# Tuning a nanobody against dihydrofolate reductase

The target, dihydrofolate reductase: MAVSLIAALDENFAIGRKGQLPWHLPDDLRWFKELTLGKYVLMGYNTALAIGKALPGRTNLVLSRRHEAPFPGQVTVRSIEEARARADGTGLMVVGGGQVYAEALPVAQRLYLTWVNAAVDGADTFFPGVHFSDWTEVSRTHHKADADHAYDFDMVEYIRTA

The starting nanobody: EVQLVESGGGLVQPGGSLTLSCAASGSISSFSYMAWYRQAPGKKRELVAGIISSGSAEYADSVKGRFTISRDNAKNSVYLQMNSLRAEDTAVYYCAVVLGIYEDYLHWGQGTLVTVSS

Here is the predicted structure of the unmutated complex.
């Protein structure tokens, strides 16, 4: 059963500030939806709060040891292994935050990373360090800043090197 | 279940000023992104200004230095201060919001007309 991580991060690995994304990138959000639709998504409690509802068309799993999932349509799990068991045959997409990424990275087989050409001031949430020598880049799509996007970004897929 | 109530549009002379306001409500305590768009007759709807929850803002090139977007997170309200208005700014102005951090579409207001004419 494949575990994948999906994230958008800046040059310093920043992924969040005060429970929110530090950018608005509609075409990256479309990429996120395309990759997660029909799958199980795994998130931490604070990410579940920031989403504000269950993401439609996906099975929403919230990793929490102390709390129940905060919104209807979200399901509480107590471990990544429980999440993997529930997602058997469908695929598990880890969608944040930094702690859940860090816990999932050792067992992940794919990374979908959007590299945002930014340096966010005051970021408080970061993607974990990655030894990229253990990963093979499979695809890369460059997106220039435009009327709807304040930053250039690259949408990159990696698979773990055998 | 997002409701957006825009106000502040009207008729103004070139060089004049207007402030647009939009109050947003929904099932979430804050919105990840709030924005103003505009649509002139026969043209596509275009982004005028957008602002994320931290207060970081982006602007269309045509309005930089003349317009200022701001938000009040406690009131879930977004404002557009429009100065040095030109005839080219005549359009219906729409408030738009993104509800949560991974929502990939905008929720739209009904629009408010701004007419810049002498």
């Amino acid at each position: 059963m494949a575990v994948s991580l999906i994230a958008a991060l800046d040059e310093n690995f920043a992924i969040g500030r005060k429970g929110q994304l530090p950018w608005h990138l509609p075409d990256d959000l479309r990429w996120f939806k395309e990759l997660t639709l029909g799958k199980y998504v795994l998130m931490g409690y604070n990410t579940a709060l920031a989403i504000g509802k269950a993401l439609p068309g996906r099975t929403n799993l919230v990793l929490s040891r102390r709390h129940e999932a905060p919104f209807p349509g979200q399901v509480t799990v107590r471990s990544i292994e429980e999440a993997r068991a529930r997602a058997d045959g469908t695929g598990l997409m880890v969608v944040g935050g930094g702690q859940v990424y860090a816990e999932a990275l050792p067992v992940a087989q794919r990374l979908y990373l959007t590299w945002v050409n930014a340096a966010v001031d005051g970021a408080d949430t970061f993607f974990p360090g990655v030894h990229f020598s253990d990963w093979t880049e499979v695809s890369r799509t460059h997106h220039k800043a435009d009327a709807d996007h304040a930053y250039d970004f690259d949408m990159v897929e990696y698979i773990r090197t055998a | 279940e997002v409701q957006l109530v825009e106000s502040g549009g009207g008729l103004v002379q070139p060089g004049g000023s207007l402030t647009l306001s939009c109050a947003a409500s929904g099932s979430i305590s804050s919105f990840s992104y709030m924005a103003w768009y505009r649509q002139a007759p026969g043209k596509k709807r275009e982004l005028v200004a957008g602002i994320i929850s931290s207060g970081s803002a982006e602007y269309a090139d045509s309005v930089k230095g003349r317009f200022t977007i701001s938000r009040d997170n406690a009131k879930n309200s977004v404002y557009l201060q429009m100065n040095s208005l030109r005839a080219e700014d005549t359009a219906v102005y729409y408030c738009a919001v993104v509800l949560g951090i991974y929502e990939d579409y905008l929720h739209w207001g009904q629009g408010t007309l701004v007419t810049v004419s002498s």

The nanobody's CDR3 loop sets I101 and Y102 into a hydrophobic pocket lined by target L21, F32, A50, I51, L55 and V95. CDR1 and CDR2 meet the target's stretch from R17 to H24.

All structures and binding effects here are computed rather than measured. Numbering is sequential, not an antibody scheme, and residues belong to the nanobody unless assigned to the target. Each mutant is built on and compared with the template, the best design so far.

## S to H at position 32, Y to K at 33, Y to F at 102, E to I at 103

Problem: Does this mutant gain or lose affinity?

Solution: It loses predicted affinity and has no reliable pose. F102 lacks the hydroxyl that bonds to target V95's backbone, and I103 cannot keep the salt bridge to target K53. Either loss could contribute.

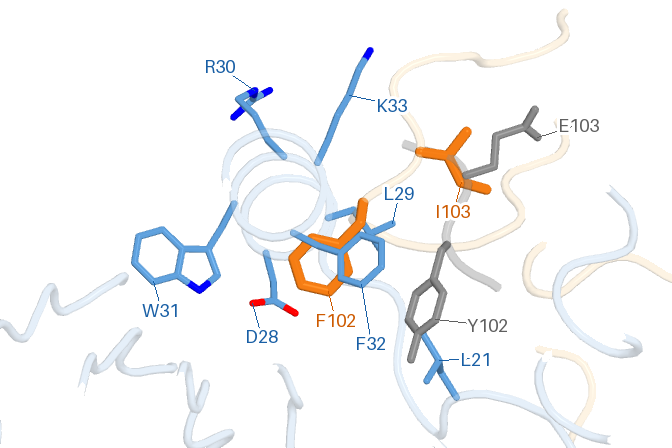
Y to F at 102 and E to I at 103, overlaid on the template's pose near target L29 and F32, with old side chains gray, new ones orange and target residues blue. Here and below, any dashes link polar atoms that lie close in one sampled model; a bond that most other predictions lack is treated as absent in the text.

## S to G at position 53, E to D at 58, D to P at 104

Problem: Is this combination worth pursuing?

Solution: No, it is predicted to bind worse. Proline forfeits D104's salt bridge to target K33, and glycine removes a side chain resting on target Q20. Without a dependable pose, the cause stays open.

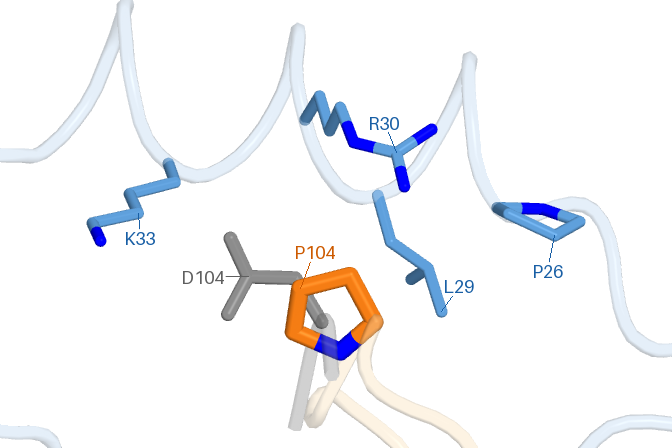
D to P at 104, near target P26, L29 and K33.

## S to G at position 54, D to P at 104

Problem: Would this pair hold the target more firmly?

Solution: No, less firmly, by prediction. The serine against target R17 goes, as does the charge pairing with target K33. The mutant's placement is uncertain, and neither substitution is tested alone.

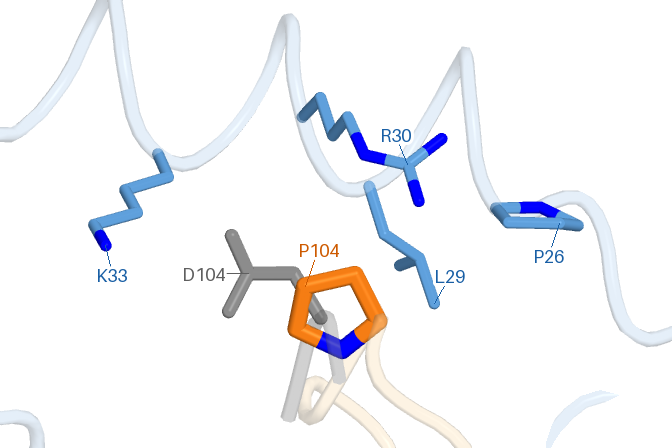
D to P at 104, beside target L29, R30 and K33.

## Y to L at position 33, E to D at 103, D to F at 104, Y to N at 105

Problem: Does affinity rise or fall?

Solution: Predicted affinity falls, and no clear pose emerges. The ring against target H24 and the salt bridge to target K33 are removed, while the shorter D103 may struggle to reach target K53.

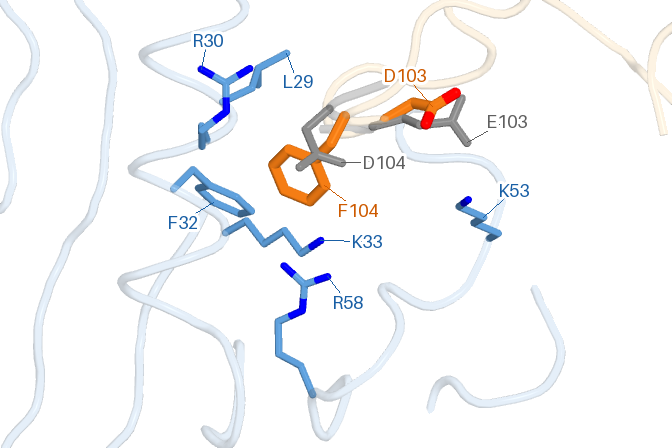
D to F at 104 and E to D at 103, near target K33 and K53.

## Y to E at position 33, E to R at 58, L to K at 99, G to M at 100

Problem: Is this mutant worth keeping?

Solution: No, modelled binding is worse, with no settled pose. An acid replaces the ring against target H24, the charge reverses near target H149 and A150, and methionine may crowd target A50 and I51.

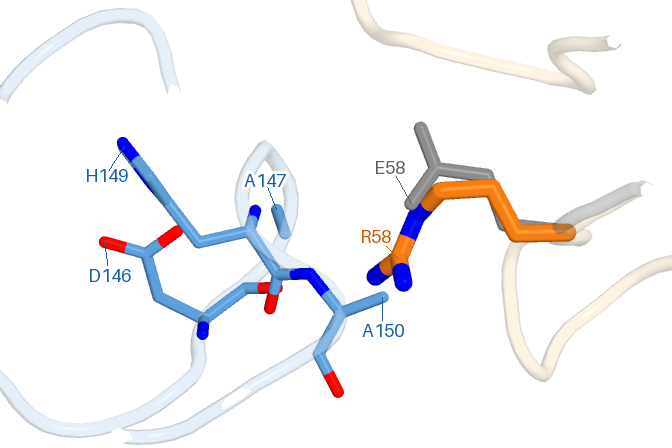
E to R at 58, overlaid on the template's pose near target H149 and A150.

## S to G at positions 53 and 54, V to A at 98, Y to L at 105

Problem: Would these substitutions tighten the grip?

Solution: Yes, the predicted grip is firmer, and this becomes the template. The contacts do not explain it: those with target Q20 and R17 fade, and faint ones with target H24 and K53 disappear. Perhaps the glycines let CDR2 adopt a more comfortable shape.

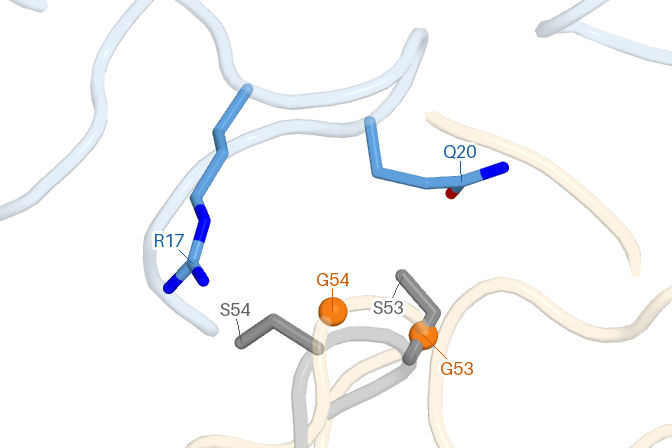
S to G at 53 and 54, near target R17 and Q20.

## S to N at position 32, E to T at 58, G to L at 100, I to W at 101

Problem: Is affinity gained or lost?

Solution: Much predicted affinity is lost, along with any reliable pose. In the template, I101 nestles among target Q20, L21, A50 and I51, sharing a backbone hydrogen bond with that alanine. Tryptophan, next to an enlarged residue 100, may overfill this space.

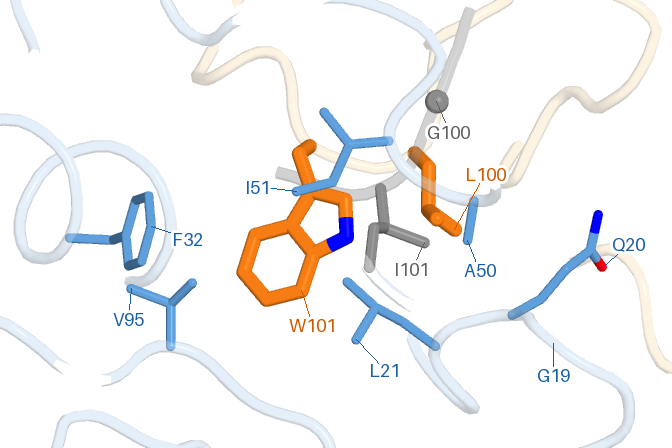
I to W at 101 and G to L at 100, near target L21, A50 and I51.

## Y to H at position 33, S to W at 56, Y to L at 102

Problem: Does this trio deserve following up?

Solution: Yes, it is predicted to bind better and becomes the template. H33 keeps the contact with target H24. Where serine only grazes target R17, W56 lies against target R17, P22, V120 and D121, hydrogen bonding to target Y151 and the P22 backbone. This may offset L102 losing the bond to target V95, though the leucine still meets target F32 and I51.

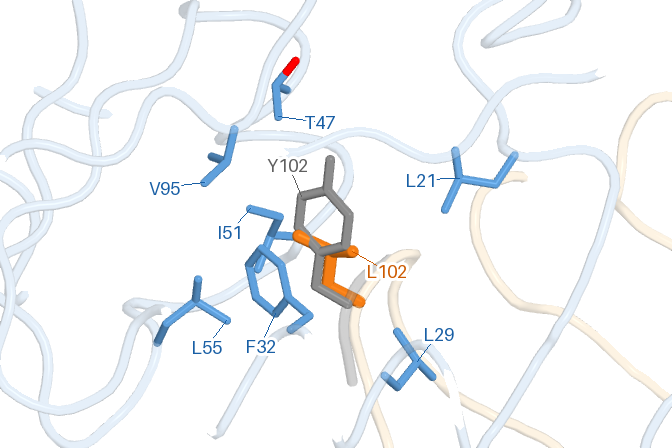
Y to L at 102, among target L29, F32, I51 and V95.

## A to K at position 57, A to L at 98, L to N at 102

Problem: Would this mutant hold on more firmly?

Solution: No, the computed hold is far weaker and the pose unresolved. Polar asparagine probably suits target L29, F32 and I51 poorly, though added bulk at 57 and 98 could also hurt.

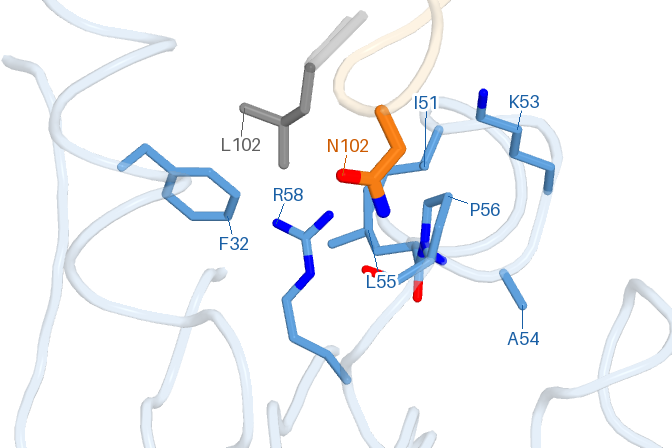
L to N at 102, overlaid on the template's pose near target F32, I51 and L55.

## I to A at position 52

Problem: Does A52 raise or lower affinity?

Solution: It raises predicted affinity and is carried forward. Residue 52 shifts from target Q20 and L21 to target P22, and L102 reaches target L55, although F31 and W56 lose some interactions. A smaller side chain may let the loops settle better.

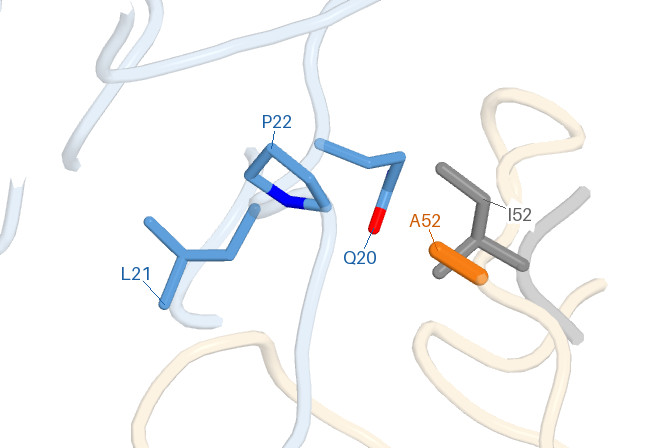
I to A at 52, near target Q20, L21 and P22.

## E to D at position 58

Problem: Is the shorter acid worth pursuing?

Solution: Not for binding, which is predicted to be about the same, so E58 stays. Both acids rest against target A150 and Y151. Aspartate adds a hydrogen bond to that tyrosine without evident benefit.

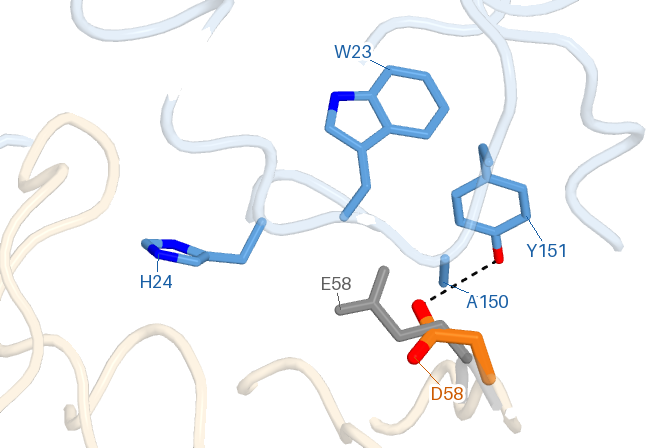
E to D at 58, near target A150 and Y151.

## L to Y at position 102

Problem: Would tyrosine give a firmer hold?

Solution: Yes, the modelled hold is firmer, and Y102 rejoins the template. It keeps leucine's contacts with target F32 and I51, trades target L55 for V95, and regains the hydrogen bond to that valine's backbone. A hydrophobic ring with a polar tip seems to suit this pocket.

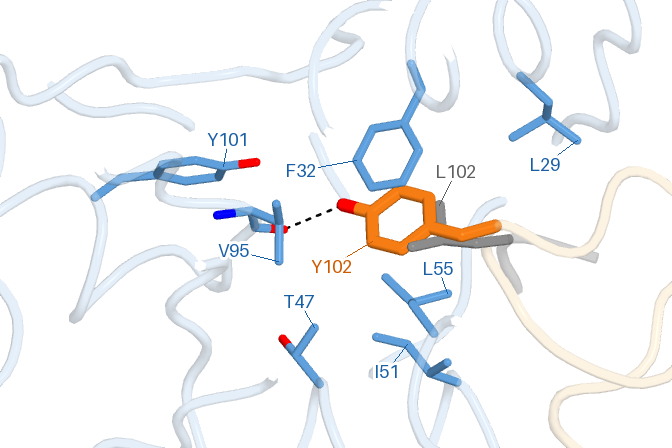
L to Y at 102, among target F32, I51, L55 and V95.

## S to R at position 30, W to S at 56, A to V at 98

Problem: Which way does affinity move?

Solution: Sharply down in the prediction, with no trustworthy pose. Serine removes the ring against target P22 and V120, arginine may disturb residue 30's backbone hydrogen bond to target Q20, and valine adds bulk beside target H24. Their effects cannot be separated here.

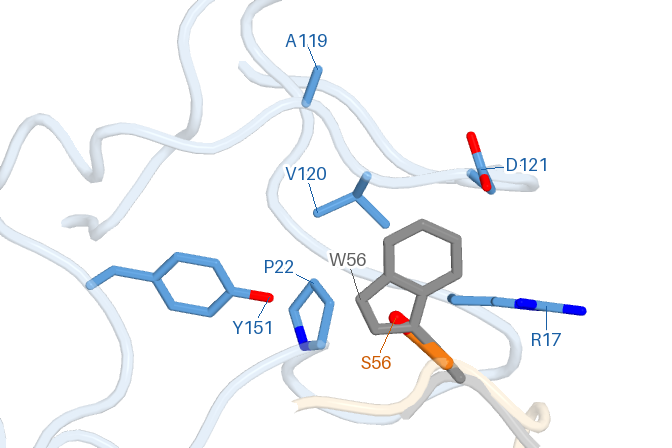
W to S at 56, near target P22, V120 and Y151.

## F to L at position 31, I to W at 101, E to L at 103

Problem: Is this set worth taking further?

Solution: No, predicted binding is far worse and the placement uncertain. F31's ring against target G19, Q20, L49 and A50 goes, as does the salt bridge to target K53. W101 again accompanies a large loss, suggesting crowding without proving it.

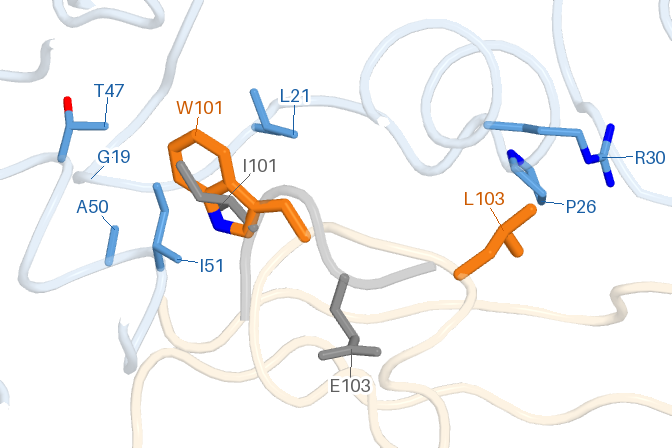
I to W at 101 and E to L at 103, near target L21, P26, A50 and I51.

## W to S at position 56, D to P at 104

Problem: Would these two strengthen the hold?

Solution: Yes, the predicted hold is stronger, and both enter the template. S56 still touches target P22, while P104 exchanges the salt bridge to target K33 for nonpolar contact with target P26 and L29. I101 also gains target Q20, and Y102 target L21. Both substitutions appear in earlier losing mutants, so their value may depend on the surrounding sequence.

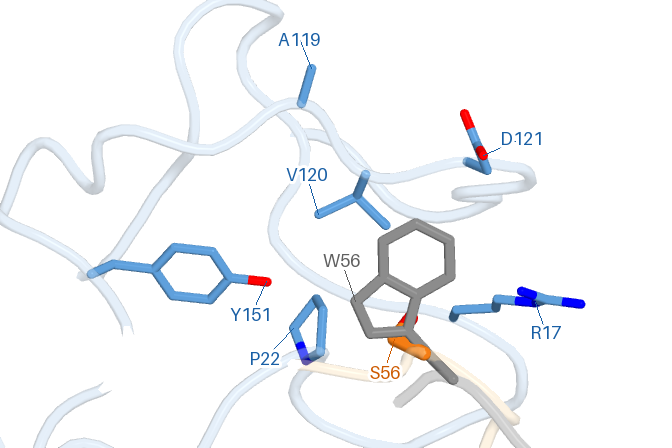
W to S at 56, beside target R17, P22 and V120.

## G to A at position 54

Problem: Does a methyl group here gain or lose affinity?

Solution: It loses predicted affinity, so G54 stays. Alanine touches target K18, and the backbone hydrogen bond moves from target R17 to Q20. CDR1 gains contacts, but A52 leaves target P22 and I101 leaves target Q20, apparently a poor trade.

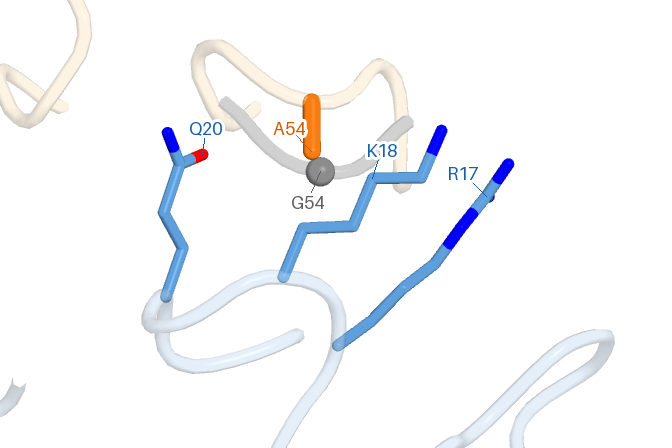
G to A at 54, near target R17, K18 and Q20.

## What this target wants

The best design, predicted to bind far better than the start, carries H33, A52, G53, G54, A98, P104 and L105: EVQLVESGGGLVQPGGSLTLSCAASGSISSFSHMAWYRQAPGKKRELVAGIAGGGSAEYADSVKGRFTISRDNAKNSVYLQMNSLRAEDTAVYYCAVALGIYEPLLHWGQGTLVTVSS

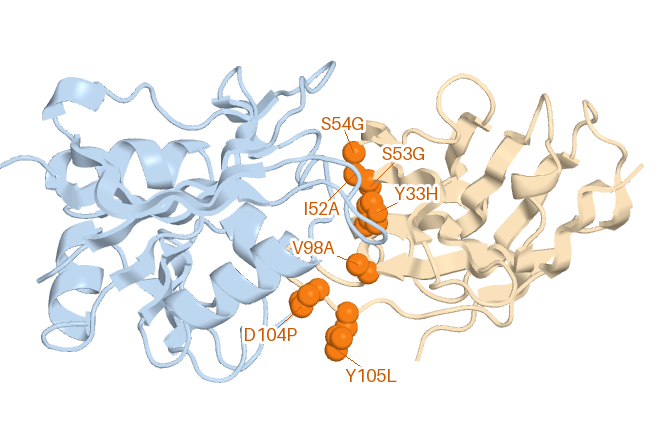
The final complex, with the target pale blue, the nanobody pale orange and side chains that differ from the start as orange spheres.

The predictions favor an interface centered on CDR3. I101 supplies a branched hydrophobic side chain against target L21, A50 and I51, while Y102 combines ring packing with a hydrogen bond to target V95's backbone. Beside them, acidic E103 pairs with target K53, and P104 meets target P26 and L29.

In CDR2, they favor small residues along target R17 to P22, with A52 and G54 supported by single substitutions. Around the edge, H33 and L106 rest on target H24, while E46, L47 and E58 engage target A147, A150 and Y151.

The predictions argue against isoleucine at 52, alanine at 54 and leucine in place of Y102. Tryptophan at 101, asparagine at 102 and replacing E103 also look risky, although that evidence comes only from mutants with several substitutions.